An arginine on one helix of plant glucosamine 6-phosphate N-acetyltransferase marks the site studied here, a charged side chain between a largely hydrophobic strand and a loop. The binder is a nanobody, numbered sequentially along its chain rather than by an antibody scheme. Every structure and binding effect below is computed, not measured.

Target: MSKRKDTYKVVVIEDLDKGSIIATATLVVELKFIRGCSKCGHIEDVVVDSTYRGLRLGLRIIEALMKAAEEAGCYKVILDCSEENVPFYEKCGLIKKEVQCVRYL

Starting nanobody: QVQLQESGGGLVQAGGSLRLTCALSERSSSIDLLGWFRQPPGKEREFVASLYWSSGSPHYTDSVKGRFTISRDNAENTLYLQMNSLKTEDTAVYYCAALVLSVVSDGNFYIYWGQGTQVTVSS

In silico complex, binder last:
Amino acid sequence: MSKRKDTYKVVVIEDLDKGSIIATATLVVELKFIRGCSKCGHIEDVVVDSTYRGLRLGLRIIEALMKAAEEAGCYKVILDCSEENVPFYEKCGLIKKEVQCVRYL
Amino acid sequence: QVQLQESGGGLVQAGGSLRLTCALSERSSSIDLLGWFRQPPGKEREFVASLYWSSGSPHYTDSVKGRFTISRDNAENTLYLQMNSLKTEDTAVYYCAALVLSVVSDGNFYIYWGQGTQVTVSS
Repeated sequence: MSKRKDTYKVVVIEDLDKGSIIATATLVVELKFIRGCSKCGHIEDVVVDSTYRGLRLGLRIIEALMKAAEEAGCYKVILDCSEENVPFYEKCGLIKKEVQCVRYL
Repeated sequence: QVQLQESGGGLVQAGGSLRLTCALSERSSSIDLLGWFRQPPGKEREFVASLYWSSGSPHYTDSVKGRFTISRDNAENTLYLQMNSLKTEDTAVYYCAALVLSVVSDGNFYIYWGQGTQVTVSS
């Protein structure tokens, strides 16, 4: 059985005066092997410099990743966040659904 | 590449009005958001107002709501900030900023800044 590649899409926001990256997020596209080889998007590593609030950088970067996931054929996009960040992601059109269970190795 | 040029700054007494203008270059086809920031003396640059370029939907920092109005003229490729009821606390260098999505080249966002225009509000 051939192994399918994960797809990583990194979106950044660069401030051209400073020449620095001030926001970033990653989309990871998981190819599922069960029935139909569907795709699930995972948003990871969201970082936004708060001194740029008002440009809605978090919202814009999440919307860009949602569009990329849609174009890649993902049937859903998921992420994990703290309870404090749930309202932000709800503004982005996500809903609180389940909880993450983790075991550190 | 987007170029931004502010104008309309100056000296004004408290309670007065100014209108800032930001002219955008003709190559600005991928603009997502436009905004005004300001840098008061000895302080960090802070958000004032922004709008989505496509819809014109505005957003303001609390301290300027009801006094400042952000608007645009698509035909003139121009962003405005109408500042009324000015206070000494509004003294700052005002910067125009554009958030641009570079879909064609790399799919990243870039923030372009103007040179700034000085606004001084005297009591």

That arginine is the target's Arg60, which forms a salt bridge with Asp32 of the binder's CDR1. CDR3 runs along the target strand, its Phe109 and Ile111 making backbone hydrogen bonds to Val12, Glu14 and Leu16. CDR2 and the framework meet the target loop at Gly54, Leu55 and Arg56. Each variant is built on, and compared with, the best design so far, called the baseline.

## Variant 1: F109W

Here F109W sharply lowers predicted binding. The binder's Phe109 lies between the target's strand and helix, against Val11, Ile13, Arg60 and Ala64. With tryptophan, the complex cannot be modelled reliably, so the new contacts are unknown. The double ring may be too large for this space.

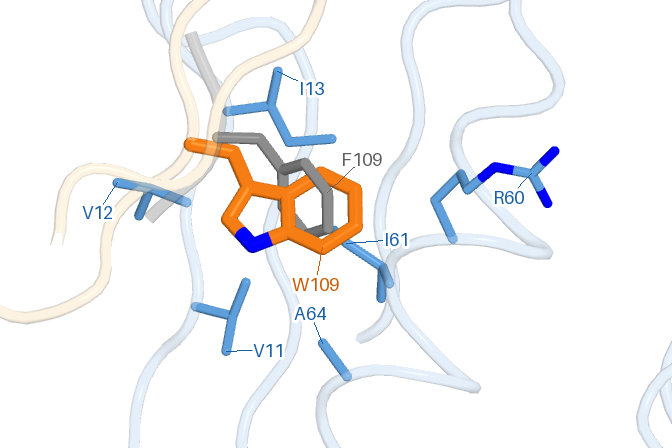
F109W near the target's Val11, Ile13, Arg60 and Ala64, with the old side chain gray, the new one orange and target residues blue. The close-ups each come from a single predicted structure, whose polar contacts are dashed; the text follows the consensus of the predictions, so the two can differ.

## Variant 2: D32E/Y52Q/G107V

With D32E/Y52Q/G107V, predicted affinity falls steeply. Val107 in CDR3 gains packing on the target's Val11, but Glu32 fails to keep the salt bridge to Arg60. In CDR2, Gln52 only grazes Arg60, where tyrosine rested against both it and Arg56. A loosened hold on Arg60 is a plausible cause, though no single mutation can be blamed.

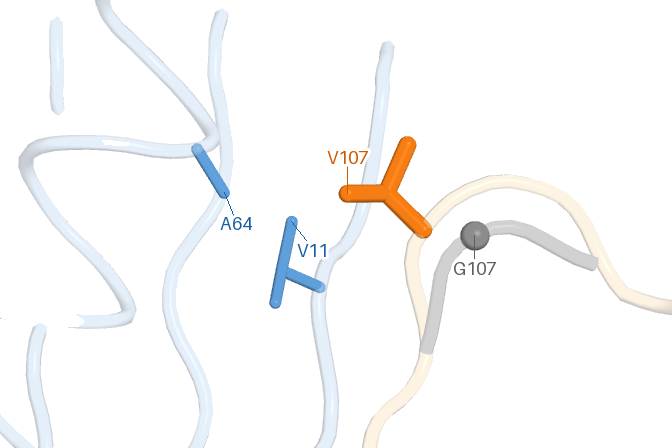
G107V beside the target's Val11 and Ala64.

## Variant 3: Y110K

Were the binder to take on Y110K, the predicted result would be a large loss of binding. Tyr110 in CDR3 covers the target's Glu14 and Leu16. Lysine might seem a natural partner for the glutamate, yet no dependable binding arrangement emerges. A broad ring probably serves this surface better than a flexible, charged chain.

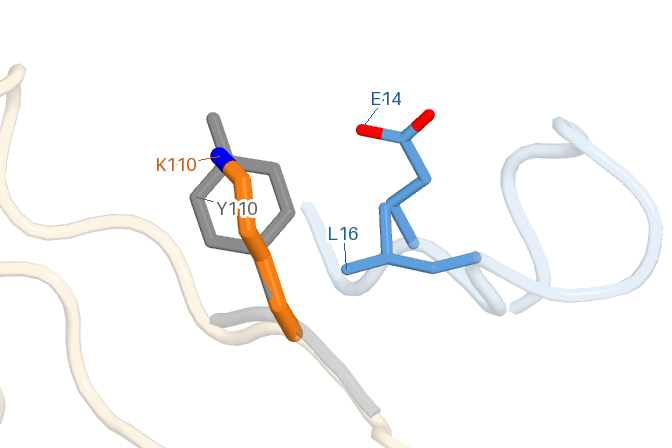
Y110K beside the target's Glu14 and Leu16.

## Variant 4: F109Y

The F109Y variant is predicted to bind more weakly than the baseline. Tyrosine keeps the backbone hydrogen bonds and the packing on the target's Ile13 and Arg60, but loses Val11 and Ala64. The salt bridge from framework Arg45 to the target's Asp17 also goes. In this baseline, the added hydroxyl may unsettle the ring among its nonpolar neighbors.

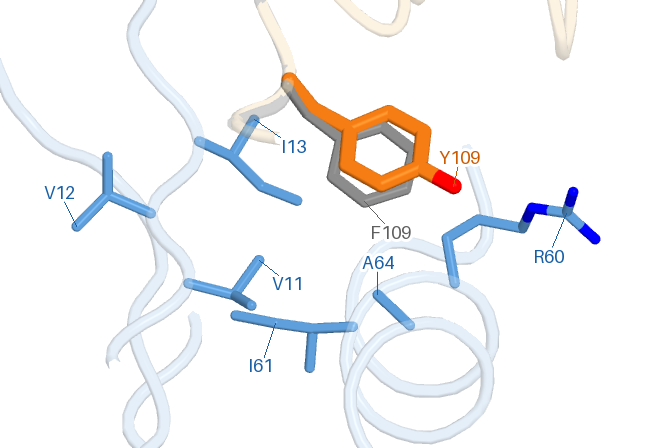
F109Y among the target's Val11, Ile13, Arg60 and Ala64.

## Variant 5: S50Y/Y52E/H59S

Swap in S50Y/Y52E/H59S and the binder is expected to bind much like the baseline. Tyr50 trades serine's hydrogen bond to the target's Gly54 backbone for packing on Gly54 and Leu55 and a hydrogen bond to Arg56. Glu52 forms a salt bridge with Arg60, while Ser59 gives up histidine's contact with Arg56. Gains and losses seem to cancel, and the starting design remains the baseline.

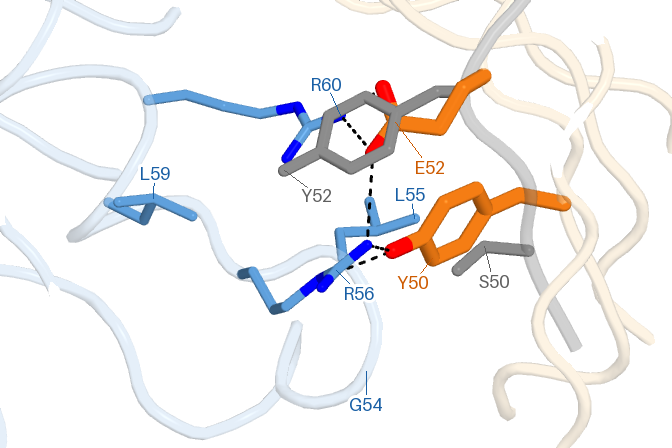
S50Y and Y52E near the target's Gly54, Leu55, Arg56 and Arg60.

## Variant 6: Y112M

Here Y112M lowers predicted binding. Both side chains at this CDR3 position rest on the target's Leu16, so the local contact alone does not explain the drop. Elsewhere, the binder's Leu33 leaves Arg60 and its Arg45 leaves Asp17, while Asp106 gains a salt bridge to the target's Lys9. The rigid ring may help set how the loop sits.

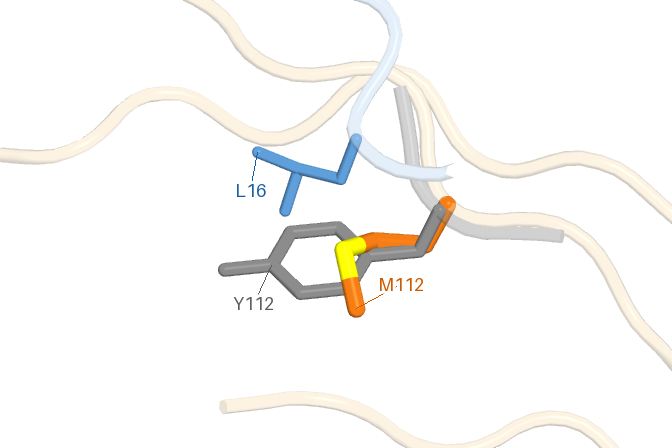
Y112M beside the target's Leu16.

## Variant 7: G107R

With G107R, computed affinity for the target falls. Glycine hardly reaches the target's Val11, whereas arginine packs on Val11 and Ala68 and forms a salt bridge with Glu71. The binder's Leu33, however, loses Arg60. The new salt bridge may not repay the cost of placing a long, charged side chain on a nonpolar patch.

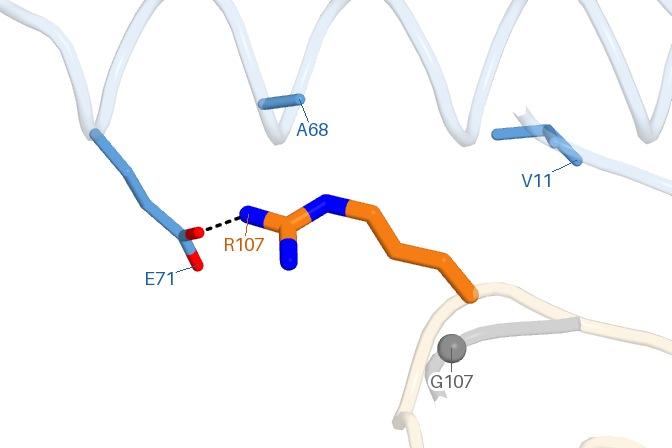
G107R with the target's Val11, Ala68 and Glu71.

## Variant 8: I31L/G107L/N108L

Were the binder to take on I31L/G107L/N108L, predicted binding would improve. Leu107 packs on the target's Lys9, Val10, Val11 and Ala64, and makes a backbone hydrogen bond with Val12. Leu108 still touches Val12 but lacks asparagine's hydrogen bond, and position 31 in CDR1 has no lasting target contact either way. The Arg45 salt bridge to Asp17 is lost.

Better coverage of the strand likely explains the gain, although the credit belongs to the set. All three mutations enter the baseline.

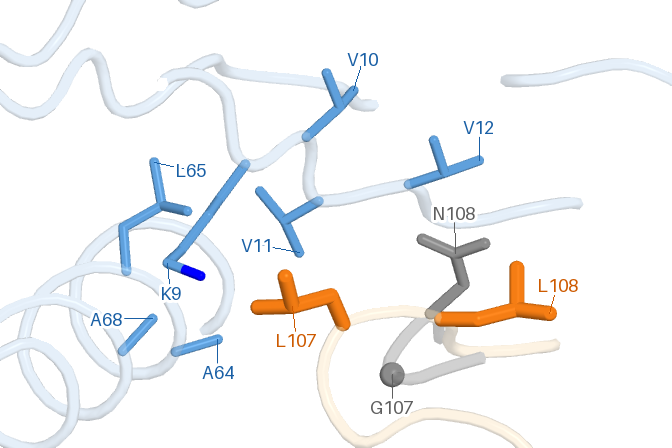
G107L and N108L along the target's Lys9 to Val12, near Ala64.

## Variant 9: S28N/D32Q/F109Y

The S28N/D32Q/F109Y variant and the new baseline are predicted to bind about equally. Position 28 stays clear of the target, and Gln32 replaces the salt bridge to Arg60 with a hydrogen bond. This time Tyr109 keeps the target's Val11, Ile13 and Ala64 and also touches Arg60. Its earlier penalty may therefore depend on context, or be offset by the other mutations. The baseline is unchanged.

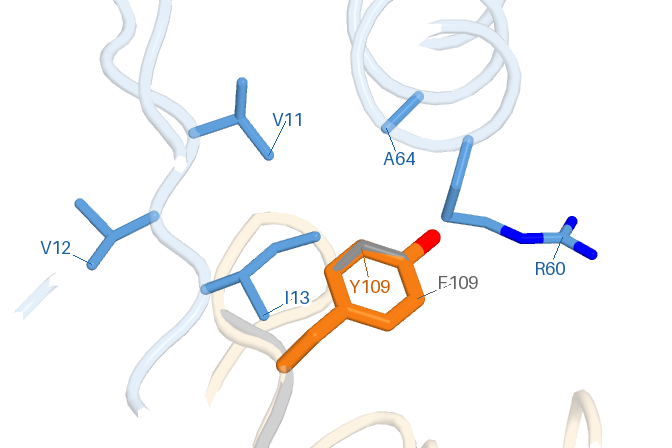
F109Y with the target's Val11, Ile13, Arg60 and Ala64.

## Variant 10: Y52R

Swap in Y52R and the nanobody ends up a stronger predicted binder. The binder's Tyr52 rested on the target's Arg60. Arginine brings a like charge close to that residue, but also reaches a salt bridge with Glu63 on the same helix, which appears to outweigh the repulsion. The binder's Phe109 regains contact with Arg60, while its Leu33 loses Leu55. Y52R joins the baseline.

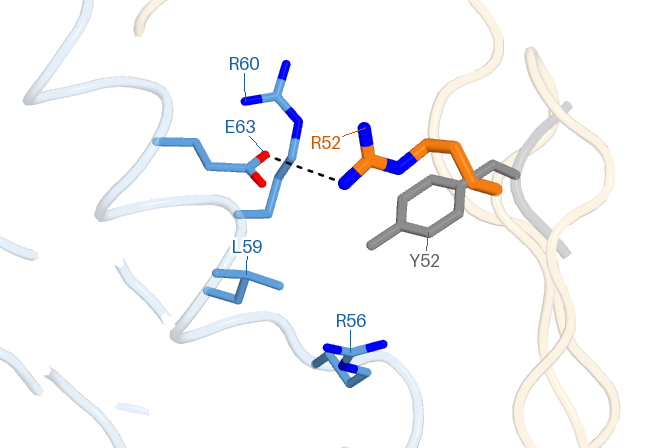
Y52R near the target's Arg60 and Glu63.

## Variant 11: L33I

Here L33I raises predicted binding. In this baseline, Leu33 of CDR1 touches only the target's Arg60, while isoleucine touches both Arg60 and Leu55. The two side chains are equal in size and similarly hydrophobic, so the gain probably comes from shape, with isoleucine branching nearer the backbone. L33I is carried forward.

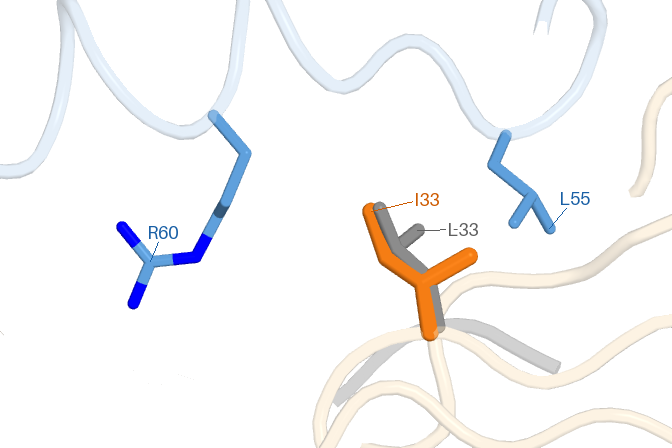
L33I beside the target's Leu55 and Arg60.

## Variant 12: L108V

With L108V, predicted affinity stays about where it was. Valine rests on the target's Val12 just as leucine does, suggesting that this contact does not need the longer side chain. The baseline keeps Leu108.

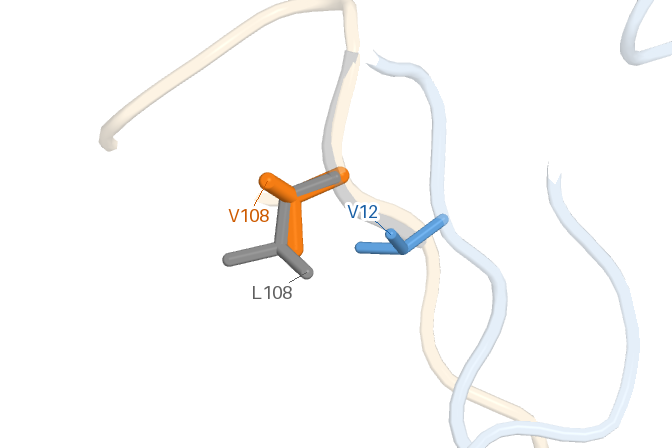
L108V beside the target's Val12.

## Variant 13: Y110W

Were the binder to take on Y110W, little change in binding would be expected. Tryptophan keeps the packing on the target's Leu16 and drops the contact with Glu14. Set beside the lysine variant, this suggests that covering Leu16 with a ring matters more than engaging the glutamate. Tyr110 stays.

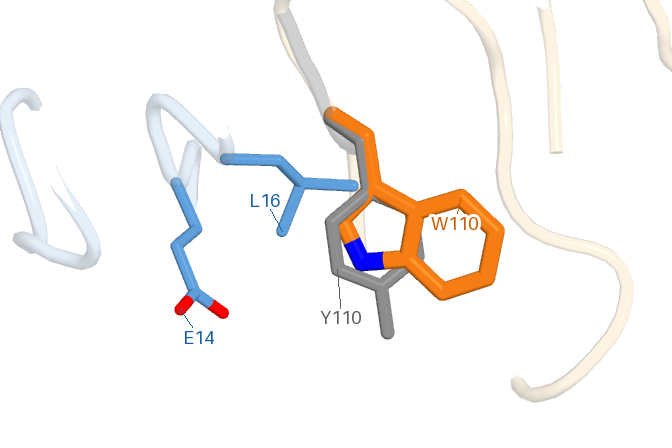
Y110W beside the target's Glu14 and Leu16.

## Variant 14: D32E

The D32E variant is predicted to bind about as well as the baseline. Glutamate preserves both the packing and the salt bridge with the target's Arg60. The contact lost in variant 2 is thus not an inevitable result of the longer side chain, and may reflect the accompanying mutations or the different baseline. Asp32 is retained.

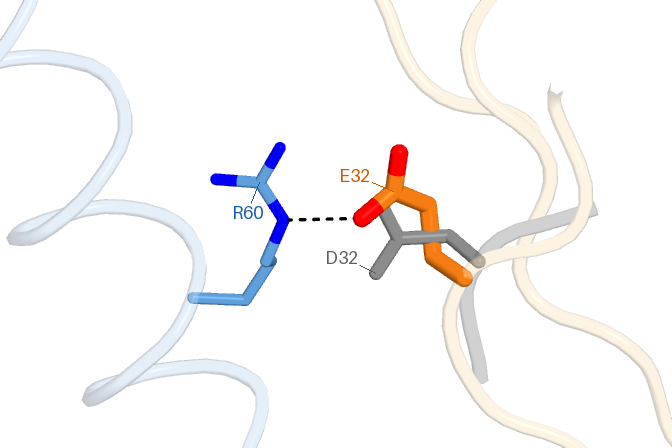
D32E beside the target's Arg60.

## Variant 15: L99H

Swap in L99H and the nanobody becomes a far weaker predicted binder. Leu99 in CDR3 packs on the target's Ile13 and Leu57. Histidine keeps both and adds Arg60, but the binder's Ile33 shifts from Arg60 to Arg56, and its His59 loses Gly54 and Arg56. A polar ring probably suits this hydrophobic spot poorly and disturbs its neighbors.

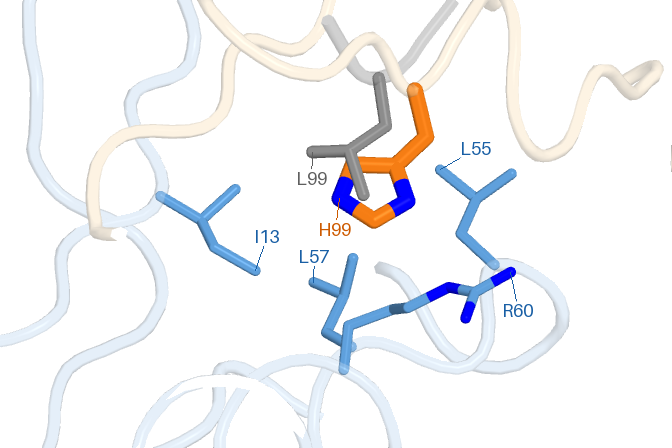
L99H among the target's Ile13, Leu55, Leu57 and Arg60.

## Variant 16: I111L

Here I111L keeps predicted binding roughly steady. The backbone hydrogen bonds to the target's Glu14 and Leu16 persist, as does packing on the target's Tyr52. Leucine exchanges Ile13 and Ile22 for Asp15 and Leu55, apparently an even trade. The baseline keeps Ile111.

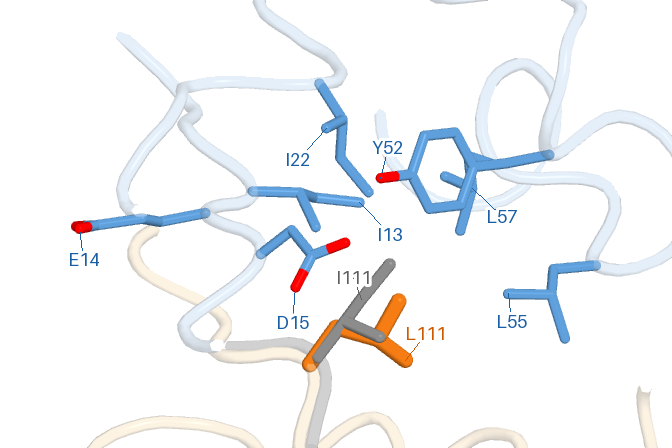
I111L among the target's Ile13, Asp15, Ile22, Tyr52 and Leu55.

## The resulting design

The best design is variant 11, carrying I31L/L33I/Y52R/G107L/N108L. It is predicted to bind far better than the starting nanobody, and its interface is modelled with confidence.

Final nanobody: QVQLQESGGGLVQAGGSLRLTCALSERSSSLDILGWFRQPPGKEREFVASLRWSSGSPHYTDSVKGRFTISRDNAENTLYLQMNSLKTEDTAVYYCAALVLSVVSDLLFYIYWGQGTQVTVSS

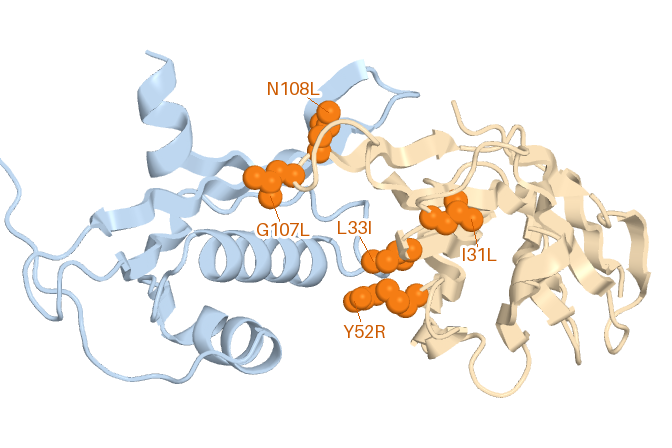
The whole final complex, with the target pale blue, the binder pale orange and the side chains that differ from the start as orange spheres.

## What this target wants

The predictions favor a CDR3 that pairs with the target's Val12, Glu14 and Leu16 through the backbone at binder positions 107, 109 and 111, and covers the neighboring surface with hydrophobic side chains. That means leucine at 99, phenylalanine at 109, isoleucine or leucine at 111, tyrosine or tryptophan at 110, and tyrosine at 112. Leucine at 107 belongs to a favorable set, and leucine or valine serves at 108.

Around the target's Arg60, they favor isoleucine at binder position 33 to reach Leu55, and arginine at 52 to pair with Glu63. Either aspartate or glutamate at 32 can pair with Arg60 itself.

They disfavor tryptophan at 109, lysine at 110 and histidine at 99 most strongly, followed by arginine at 107 and methionine at 112. Tyrosine at 109 is at best tolerated. An added contact or salt bridge is no guarantee of better predicted binding, especially where a polar side chain intrudes on the hydrophobic part of the site.